Mutations in an antibody Fv against a fimbrial protein

The starting design was an antibody Fv modelled against a fimbrial protein from Enterobacterales. All structures and binding outcomes described here were computed by prediction, and none was measured.

Target: MSTNYVIQPLETVTVWDDAEPIIPTVSKSVIVTNNGETKLEVVNYWAPPSHVFYPDTTYWVEPNDTIIVQAPERSFYYYRVNVTNSDDTKVGAAIVEILD

Starting design: VH: QVQLVQSGAEVKKPGASVKVSCKGSGYTFTTYYMHWVRQAPGQRLEWIGEIDPKRGKAKYNQKFKGRVTLTVDISASTAYMELSSLRSEDTAVYYCARGNLLNVGVLAIWGQGTLVTVSS VL: DVVMTQSPLSLPVTPGEPASISCRSSQSYEHEFGGLALNWYLQKPGQSPQLLIYGASNRASGVPDRFSGSGSGTDFTLKISRVEAEDVGVYYCMQFFNGLGTFGQGTKVEIK

Predicted starting complex, target first:
């Protein structure tokens, strides 16, 4: 399934939020396509039971590019993928698909 | 200009229910967890629960589980806390507070509070 | 259940003097990245609480540098290097762990 996002200037949206607070699990791969006019920052995060997220990897996605945030190799209590529109004036857009 | 604006004070009788609203503005409502905290007169702050507004999934302080329900209306950017079977000891100021993006339990933005009085 | 214990519960101070408030958790939640989920809030008279310190030692935006937090494991301290009249109110420590929050009893700071 794919989801369309409209991302305001400098706005961050969470496009994947895997919360397993009792038993940590291995999360999923996330495909991000930049179908807008602005440069996007994509960062995946993990969190221990404190629910404090630490960044793992930062990806930069130019207009018309697609990246894959590979499923992590480890189990986590909390895992997120965030997309930020890096432009301070123009609206950004992304198409996101979660892979099983 | 992140703001949380809560509904007005309520007076209730024992056994009734109350529903307090919290409207968020100046940010993307679905990106941040919303927390609820109360304070009875002269008492400590007491955490009630949190809700993930995107999923509508809540987690509660066990003390209130069964009597409290947290919900959201995404289209109105509004969170709700409903407390049922009210008792006089539920008299308190009820706050909503927004978590931070990456530190979900850090309550950086607070509503103004809603006084709920339970008396016969 | 986690219990957060503050000491002292009442702290009369003279302006310009230092103040120190301790907070003890009944459980330790340290992890390899220093995941201290201990926060400090100030509630001034008639106001909503405001964040002072998060992650045991990080000052929130706009908080003066006379406030500092420290500690690890189960023992945490908030220090005010030089108390000002505007610092009066009730100070709360708060632990958030595994989706559950717990506040201490509060320490009322007031001018002698």
């Amino acid at each position: 399934m794919s989801t369309n996002y409209v991302i305001q200037p400098l706005e961050t949206v969470t496009v994947w939020d895997d919360a397993e607070p009792i038993i940590p699990t291995v999360s999923k791969s996330v495909i991000v396509t930049n179908n807008g006019e602005t440069k996007l920052e994509v960062v995946n995060y993990w969190a221990p039971p404190s629910h404090v997220f630490y960044p793992d990897t930062t990806y930069w996605v130019e207009p018309n590019d697609t990246i894959i945030v590979q499923a992590p190799e480890r189990s986590f209590y909390y895992y997120r993928v965030n997309v930020t529109n890096s432009d301070d004036t123009k609206v950004g857009a992304a198409i996101v698909e979660i892979l099983d | 200009q992140v703001q949380l604006v809560q509904s007005g004070a309520e007076v209730k009788k024992p056994g009734a229910s109350v529903k307090v609203s919290c409207k968020g503005s100046g940010y993307t409502f679905t990106t941040y967890y919303m927390h609820w905290v109360r304070q009875a007169p002269g008492q400590r702050l007491e955490w009630i629960g949190e809700i993930d507004p995107k999923r509508g999934k809540a987690k509660y302080n066990q003390k209130f589980k069964g009597r409290v329900t947290l919900t959201v209306d995404i289209s109105a950017s509004t969170a709700y806390m409903e407390l049922s079977s009210l008792r006089s000891e539920d008299t308190a100021v009820y706050y909503c507070a927004r978590g931070n993006l990456l530190n979900v339990g850090v309550l950086a933005i607070w509503g103004q509070g809603t006084l709920v009085t339970v008396s016969s | 259940d986690v219990v957060m214990t503050q000491s002292p519960l009442s702290l009369p101070v003279t302006p310009g003097e230092p103040a120190s408030i301790s907070c003890r958790s009944s459980q330790s939640y340290e992890h390899e990245f220093g995941g201290l989920a201990l926060n400090w809030y100030l509630q001034k008279p008639g106001q909503s609480p405001q964040l002072l310190i998060y992650g045991a030692s990080n000052r929130a935006s706009g908080v003066p540098d006379r406030f500092s937090g420290s500690g690890s494991g189960t023992d945490f301290t908030l220090k005010i290097s030089r108390v000002e009249a505007e610092d009066v109110g009730v100070y709360y420590c708060m632990q958030f762990f595994n989706g559950l929050g717990t506040f201490g009893q509060g320490t009322k700071v007031e001018i002698k």

Residues are numbered sequentially along each chain, not by an antibody scheme. The Fv gripped the target loop from Pro48 to Phe53. In CDR-H3, heavy-chain Leu102 and Val104 formed backbone hydrogen bonds with target Phe53 and His51, while light-chain His31, Phe33 and Phe97 rested on target Pro48, Trp46 and Pro49, respectively. CDR-H1 and CDR-H2 lay along the target strand from Glu11 to Asp17. Each trial was compared with its parent, the best design up to that point.

Trial 1, light-chain His31Asp/Phe96Ser, improved predicted binding. Like the histidine, the aspartate lay against target Pro48, but it also hydrogen-bonded to target Ser50 and Tyr54, whose hydroxyls suit a carboxylate. The phenylalanine had only grazed target Ser50 and His51, and the serine made no lasting contact. The new bonds are a plausible cause, although neither mutation was tested alone. Both were carried forward.

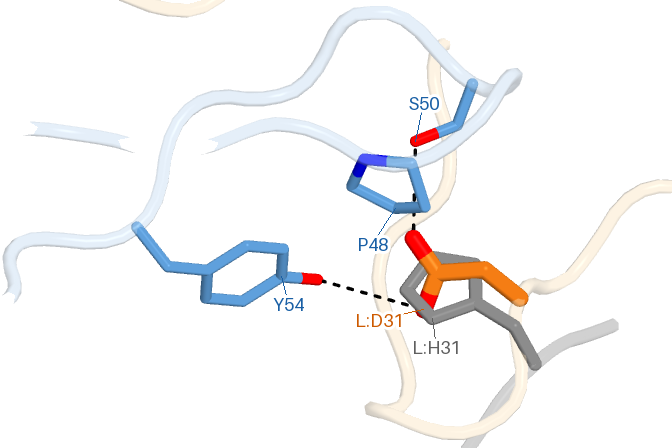
Light-chain His31Asp beside target Pro48, Ser50 and Tyr54, with the old side chain gray, the new one orange and target residues blue. Only one of the repeated predictions is pictured each time, with dashes for its possible hydrogen bonds; a bond that most other predictions lack is treated as absent in the text.

In trial 2, light-chain Leu36Trp left predicted binding about the same. The leucine had brushed target Val52, whereas the tryptophan found no steady partner. New packing elsewhere on target Val52 and Trp46 may have offset lost hydrogen bonds to target Ser50 and Tyr54. The parent was retained.

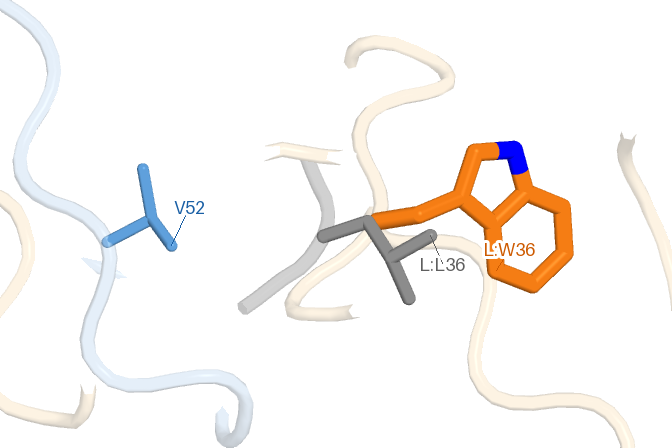
Light-chain Leu36Trp with target Val52.

Light-chain Gly99Gln, in trial 3, brought no clear change in predicted affinity and was set aside. The glutamine packed against and hydrogen-bonded to target His51, which the glycine had scarcely reached. However, backbone bonds from heavy-chain Val104 to target His51 and from light-chain Asn98 to target Pro49 disappeared, suggesting an even trade.

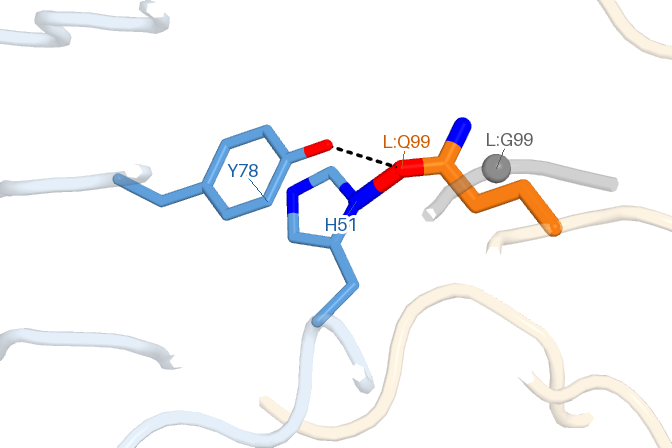
Light-chain Gly99Gln with target His51 and Tyr78.

Trial 4 tested light-chain Asn98Val, and predicted binding was essentially unchanged. The asparagine had hydrogen-bonded to target Tyr78 and, backbone to backbone, to target Pro49. The valine held no steady contact, so those bonds appeared dispensable in this parent, which stayed in place.

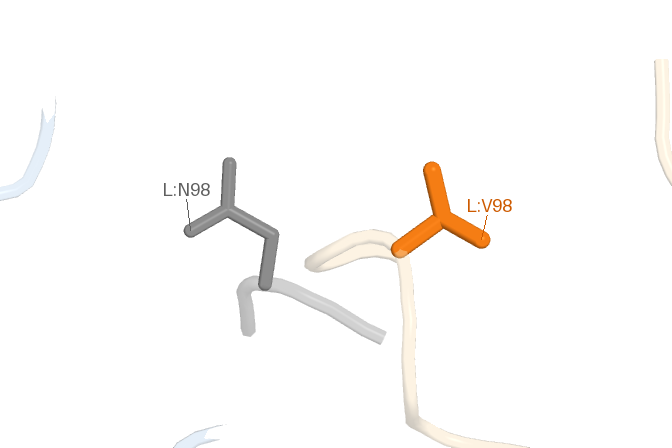
Light-chain Asn98Val, with the old binder laid onto the new pose.

In trial 5, light-chain Ala37Ser gave a predicted gain and was kept. A marginal contact with target Ser50 became an equally marginal one with target Val52, and the backbone bond of light-chain Asn98 moved from target Pro49 to Ser50. These small shifts did not clearly explain the gain.

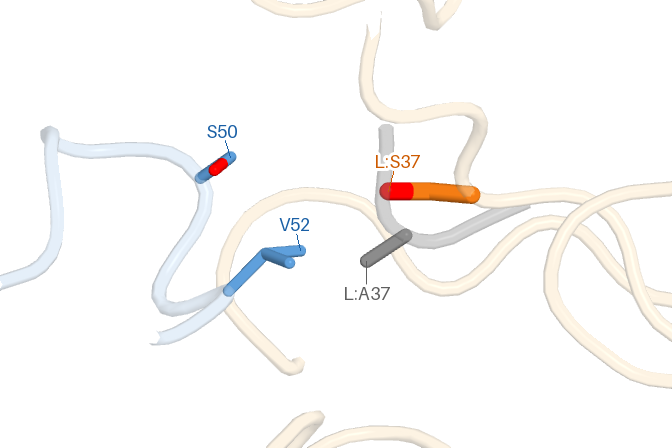
Light-chain Ala37Ser with target Ser50 and Val52.

With heavy-chain Lys54Met in trial 6, predicted affinity increased. The lysine had only skimmed target Thr14 and Asp17. The methionine settled against target Thr14, as did heavy-chain Thr31, although heavy-chain Arg55 lost its salt bridge to target Asp17. A flexible, uncharged side chain probably lay more easily against this strand, since it costs less to withdraw from water. The mutation joined the parent.

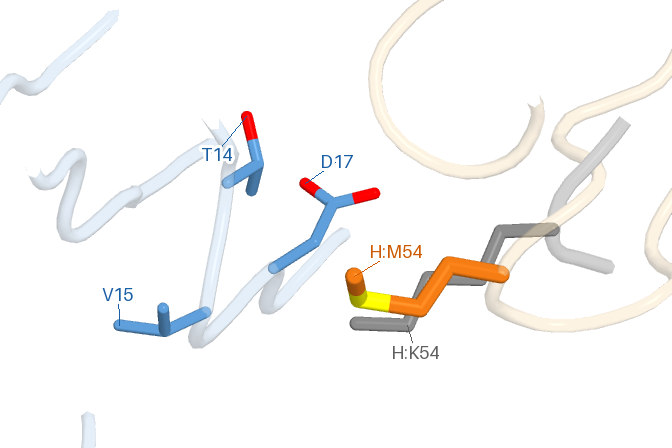
Heavy-chain Lys54Met with target Thr14, Val15 and Asp17.

Trial 7, heavy-chain Lys59Trp, reduced predicted binding and was dropped. The lysine had touched target Pro21 and hydrogen-bonded to target Tyr78. The tryptophan covered target Ala19 and Pro21, but the tyrosine lost its bonds to both this position and light-chain Asn98. Depriving it of both polar partners may have outweighed the new contacts that CDR-H2 made along the strand.

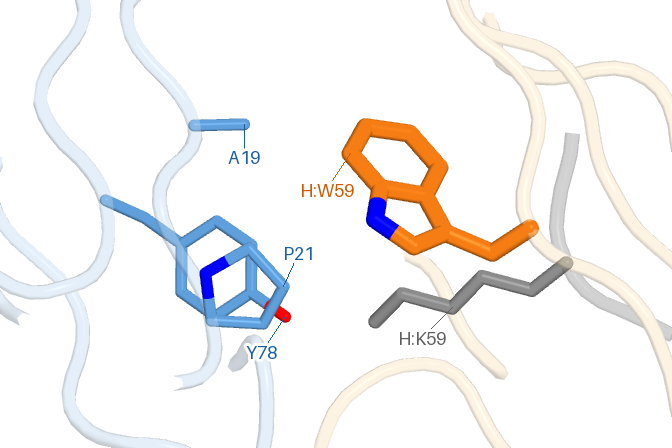
Heavy-chain Lys59Trp with target Ala19, Pro21 and Tyr78.

Heavy-chain Thr31Arg, in trial 8, produced a large predicted loss and was rejected. The threonine had fitted against target Val13 and Thr14, hydrogen-bonding to the latter's backbone. Arginine was probably too long for so close an approach, but the complex could not be modelled reliably, leaving its contacts unknown.

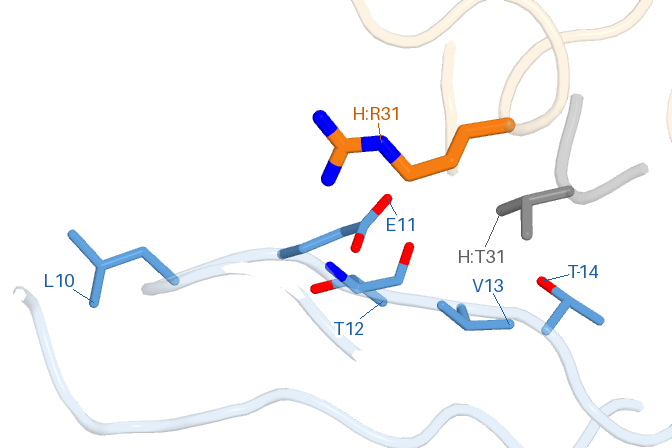
Heavy-chain Thr31Arg with target Leu10 through Thr14.

Trial 9 combined heavy-chain Val104Asp/light-chain Asn98Asp, and predicted affinity was lower. The heavy-chain aspartate still met target His51 and gained a salt bridge to target Arg80, but gave up the valine's backbone pairing with that histidine and its packing on target Phe53. Heavy-chain Leu101 also lost its bond to target Arg80. The light-chain aspartate kept contacts much like the asparagine's, making the heavy-chain mutation the likelier cause, though it was not isolated. Neither was kept.

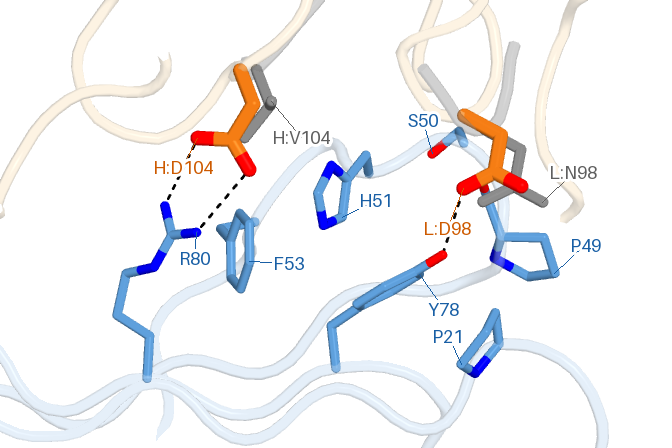
Heavy-chain Val104Asp/light-chain Asn98Asp with target Pro49, Ser50, His51, Phe53, Tyr78 and Arg80.

In trial 10, light-chain Gly35Ile made little difference to predicted binding. The glycine had hardly met target Tyr54, while the isoleucine leaned on both target Val52 and Tyr54. There seemed to be room for a side chain but little reward for it, and the glycine stayed.

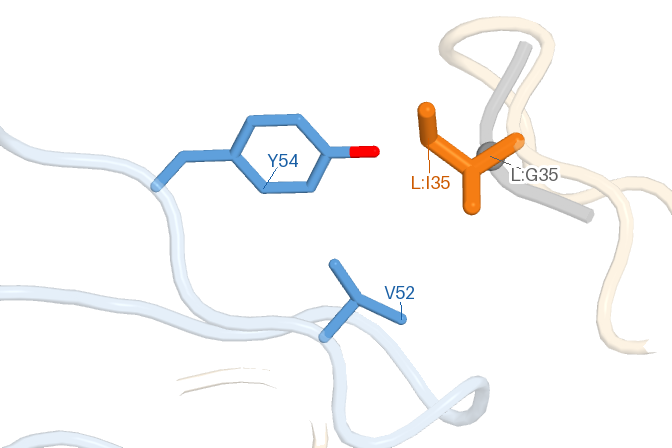
Light-chain Gly35Ile with target Val52 and Tyr54.

After heavy-chain Met54Tyr in trial 11, predicted affinity stayed roughly level. The methionine's contact with target Thr14 gave way to packing on target Val15, Trp16 and Asp17, plus a hydrogen bond to that valine's backbone. Either large, uncharged residue apparently served, and methionine was retained.

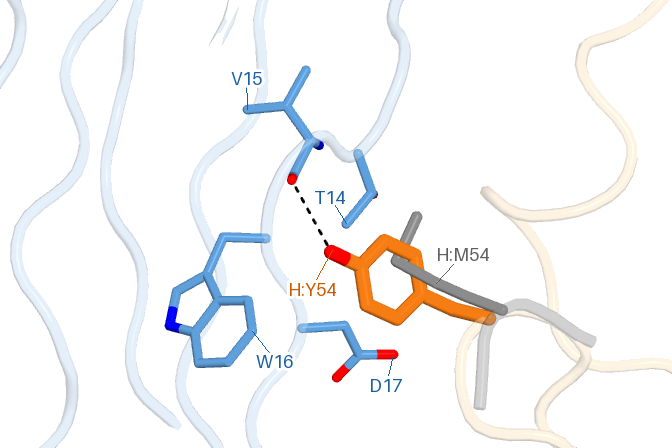
Heavy-chain Met54Tyr with target Thr14 through Asp17.

Trial 12, heavy-chain Leu101Val, led to a predicted loss and was discarded. The backbone bond to target Arg80 survived, but the shorter side chain no longer rested on target Thr12, suggesting that leucine's reach mattered. Among other shifts, heavy-chain Val104 lost its backbone bond to target His51.

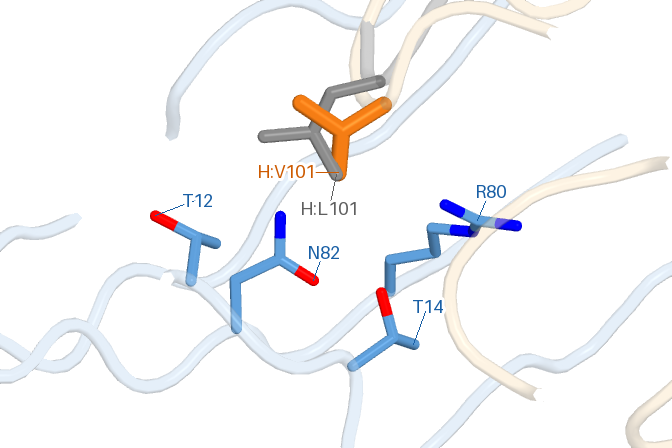
Heavy-chain Leu101Val with target Thr12, Thr14, Arg80 and Asn82.

In trial 13, heavy-chain Val104His sharply reduced predicted binding. The histidine still touched target His51 but lacked the valine's backbone bond to it and the contact with target Phe53. Heavy-chain Thr31 and light-chain Phe97 also lost packing, as though the bulkier, more polar ring had unseated the Fv. The valine remained.

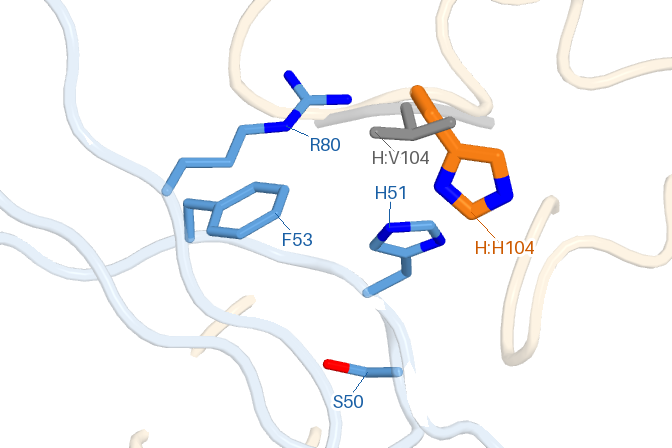
Heavy-chain Val104His with target Ser50, His51, Phe53 and Arg80.

With light-chain Phe97Arg in trial 14, predicted affinity decreased, so the parent stood. The phenylalanine had covered target Pro49 and Ser50, whereas the arginine met only the proline. Aromatic rings stack well on proline, and a flexible, charged side chain was probably a poor substitute.

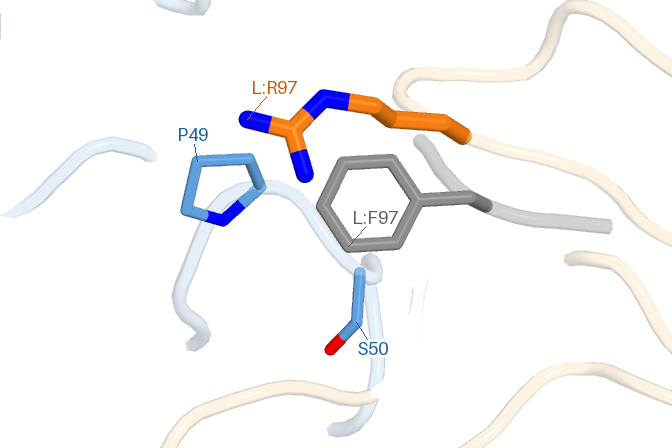
Light-chain Phe97Arg with target Pro49 and Ser50.

Heavy-chain Asp52Asn, in trial 15, gave higher predicted affinity and was adopted. The aspartate had sat near target Asp17, another negative charge. The similarly sized but neutral asparagine hydrogen-bonded to it, and heavy-chain Met54 extended its packing across target Val15, Trp16 and Asp17. Relieving the repulsion probably let CDR-H2 settle closer.

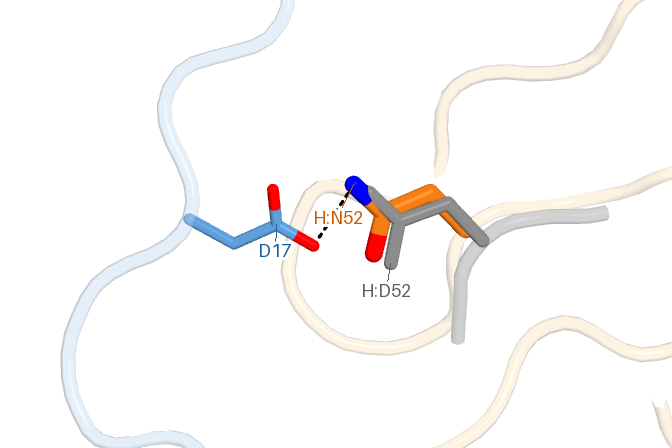
Heavy-chain Asp52Asn with target Asp17.

Trial 16, light-chain Gly35Phe/Phe97Ile, lowered predicted affinity and was not carried forward. The new phenylalanine rested on target Val52, replacing the glycine's faint contact with target Tyr54. The isoleucine only grazed target Pro49, where the old ring had covered it and target Ser50. Light-chain Tyr29 picked up that serine, while contacts with target Glu11 and Pro48 were lost elsewhere. Removal of the ring would fit trial 14 as an explanation, but either mutation could have contributed.

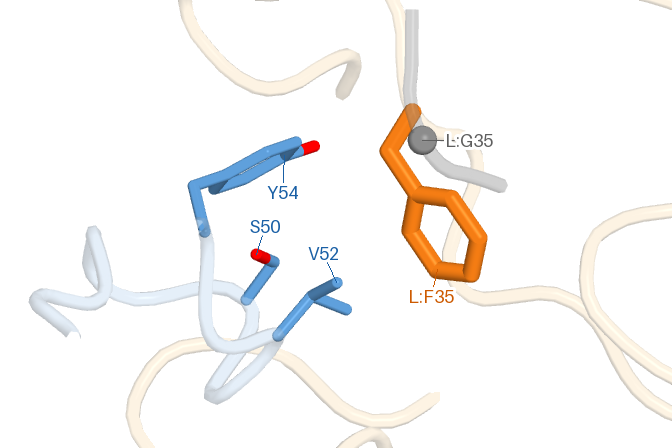
Light-chain Gly35Phe with target Ser50, Val52 and Tyr54.

The best design overall came from trial 15 and carried heavy-chain Asp52Asn/Lys54Met with light-chain His31Asp/Ala37Ser/Phe96Ser. Its predicted binding was greatly improved over the start, and its interface was modelled with confidence.

Final design: VH: QVQLVQSGAEVKKPGASVKVSCKGSGYTFTTYYMHWVRQAPGQRLEWIGEINPMRGKAKYNQKFKGRVTLTVDISASTAYMELSSLRSEDTAVYYCARGNLLNVGVLAIWGQGTLVTVSS VL: DVVMTQSPLSLPVTPGEPASISCRSSQSYEDEFGGLSLNWYLQKPGQSPQLLIYGASNRASGVPDRFSGSGSGTDFTLKISRVEAEDVGVYYCMQSFNGLGTFGQGTKVEIK

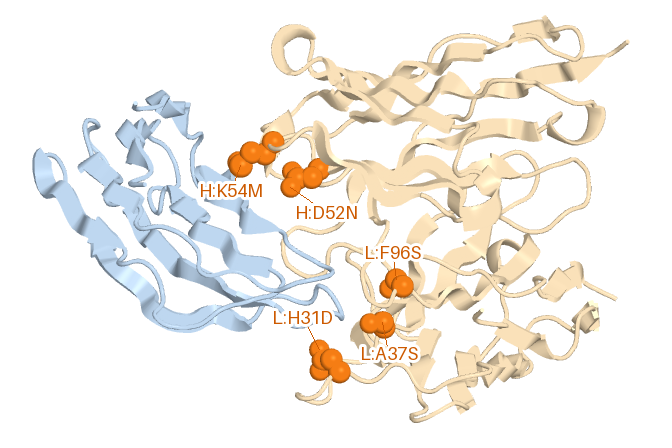
The whole final complex, with the target pale blue, the binder pale orange and side chains that differ from the start as orange spheres.

Along the target strand, the predictions favored a close fit by uncharged side chains: a small threonine at heavy-chain 31, a neutral hydrogen-bond donor at heavy-chain 52, methionine or tyrosine at heavy-chain 54, and leucine's length at heavy-chain 101. Around the target loop, they favored a compact, nonpolar valine at heavy-chain 104, near the untested heavy-chain Leu102, and an aromatic ring at light-chain 97. Aspartate at light-chain 31 suited target Ser50 and Tyr54, though it was tested only alongside serine at light-chain 96. Serine was also preferred at light-chain 37, and lysine at heavy-chain 59 as a partner for target Tyr78. The predictions disfavored a negative charge facing target Asp17 and, most strongly, bulky polar side chains at heavy-chain 31 and 104.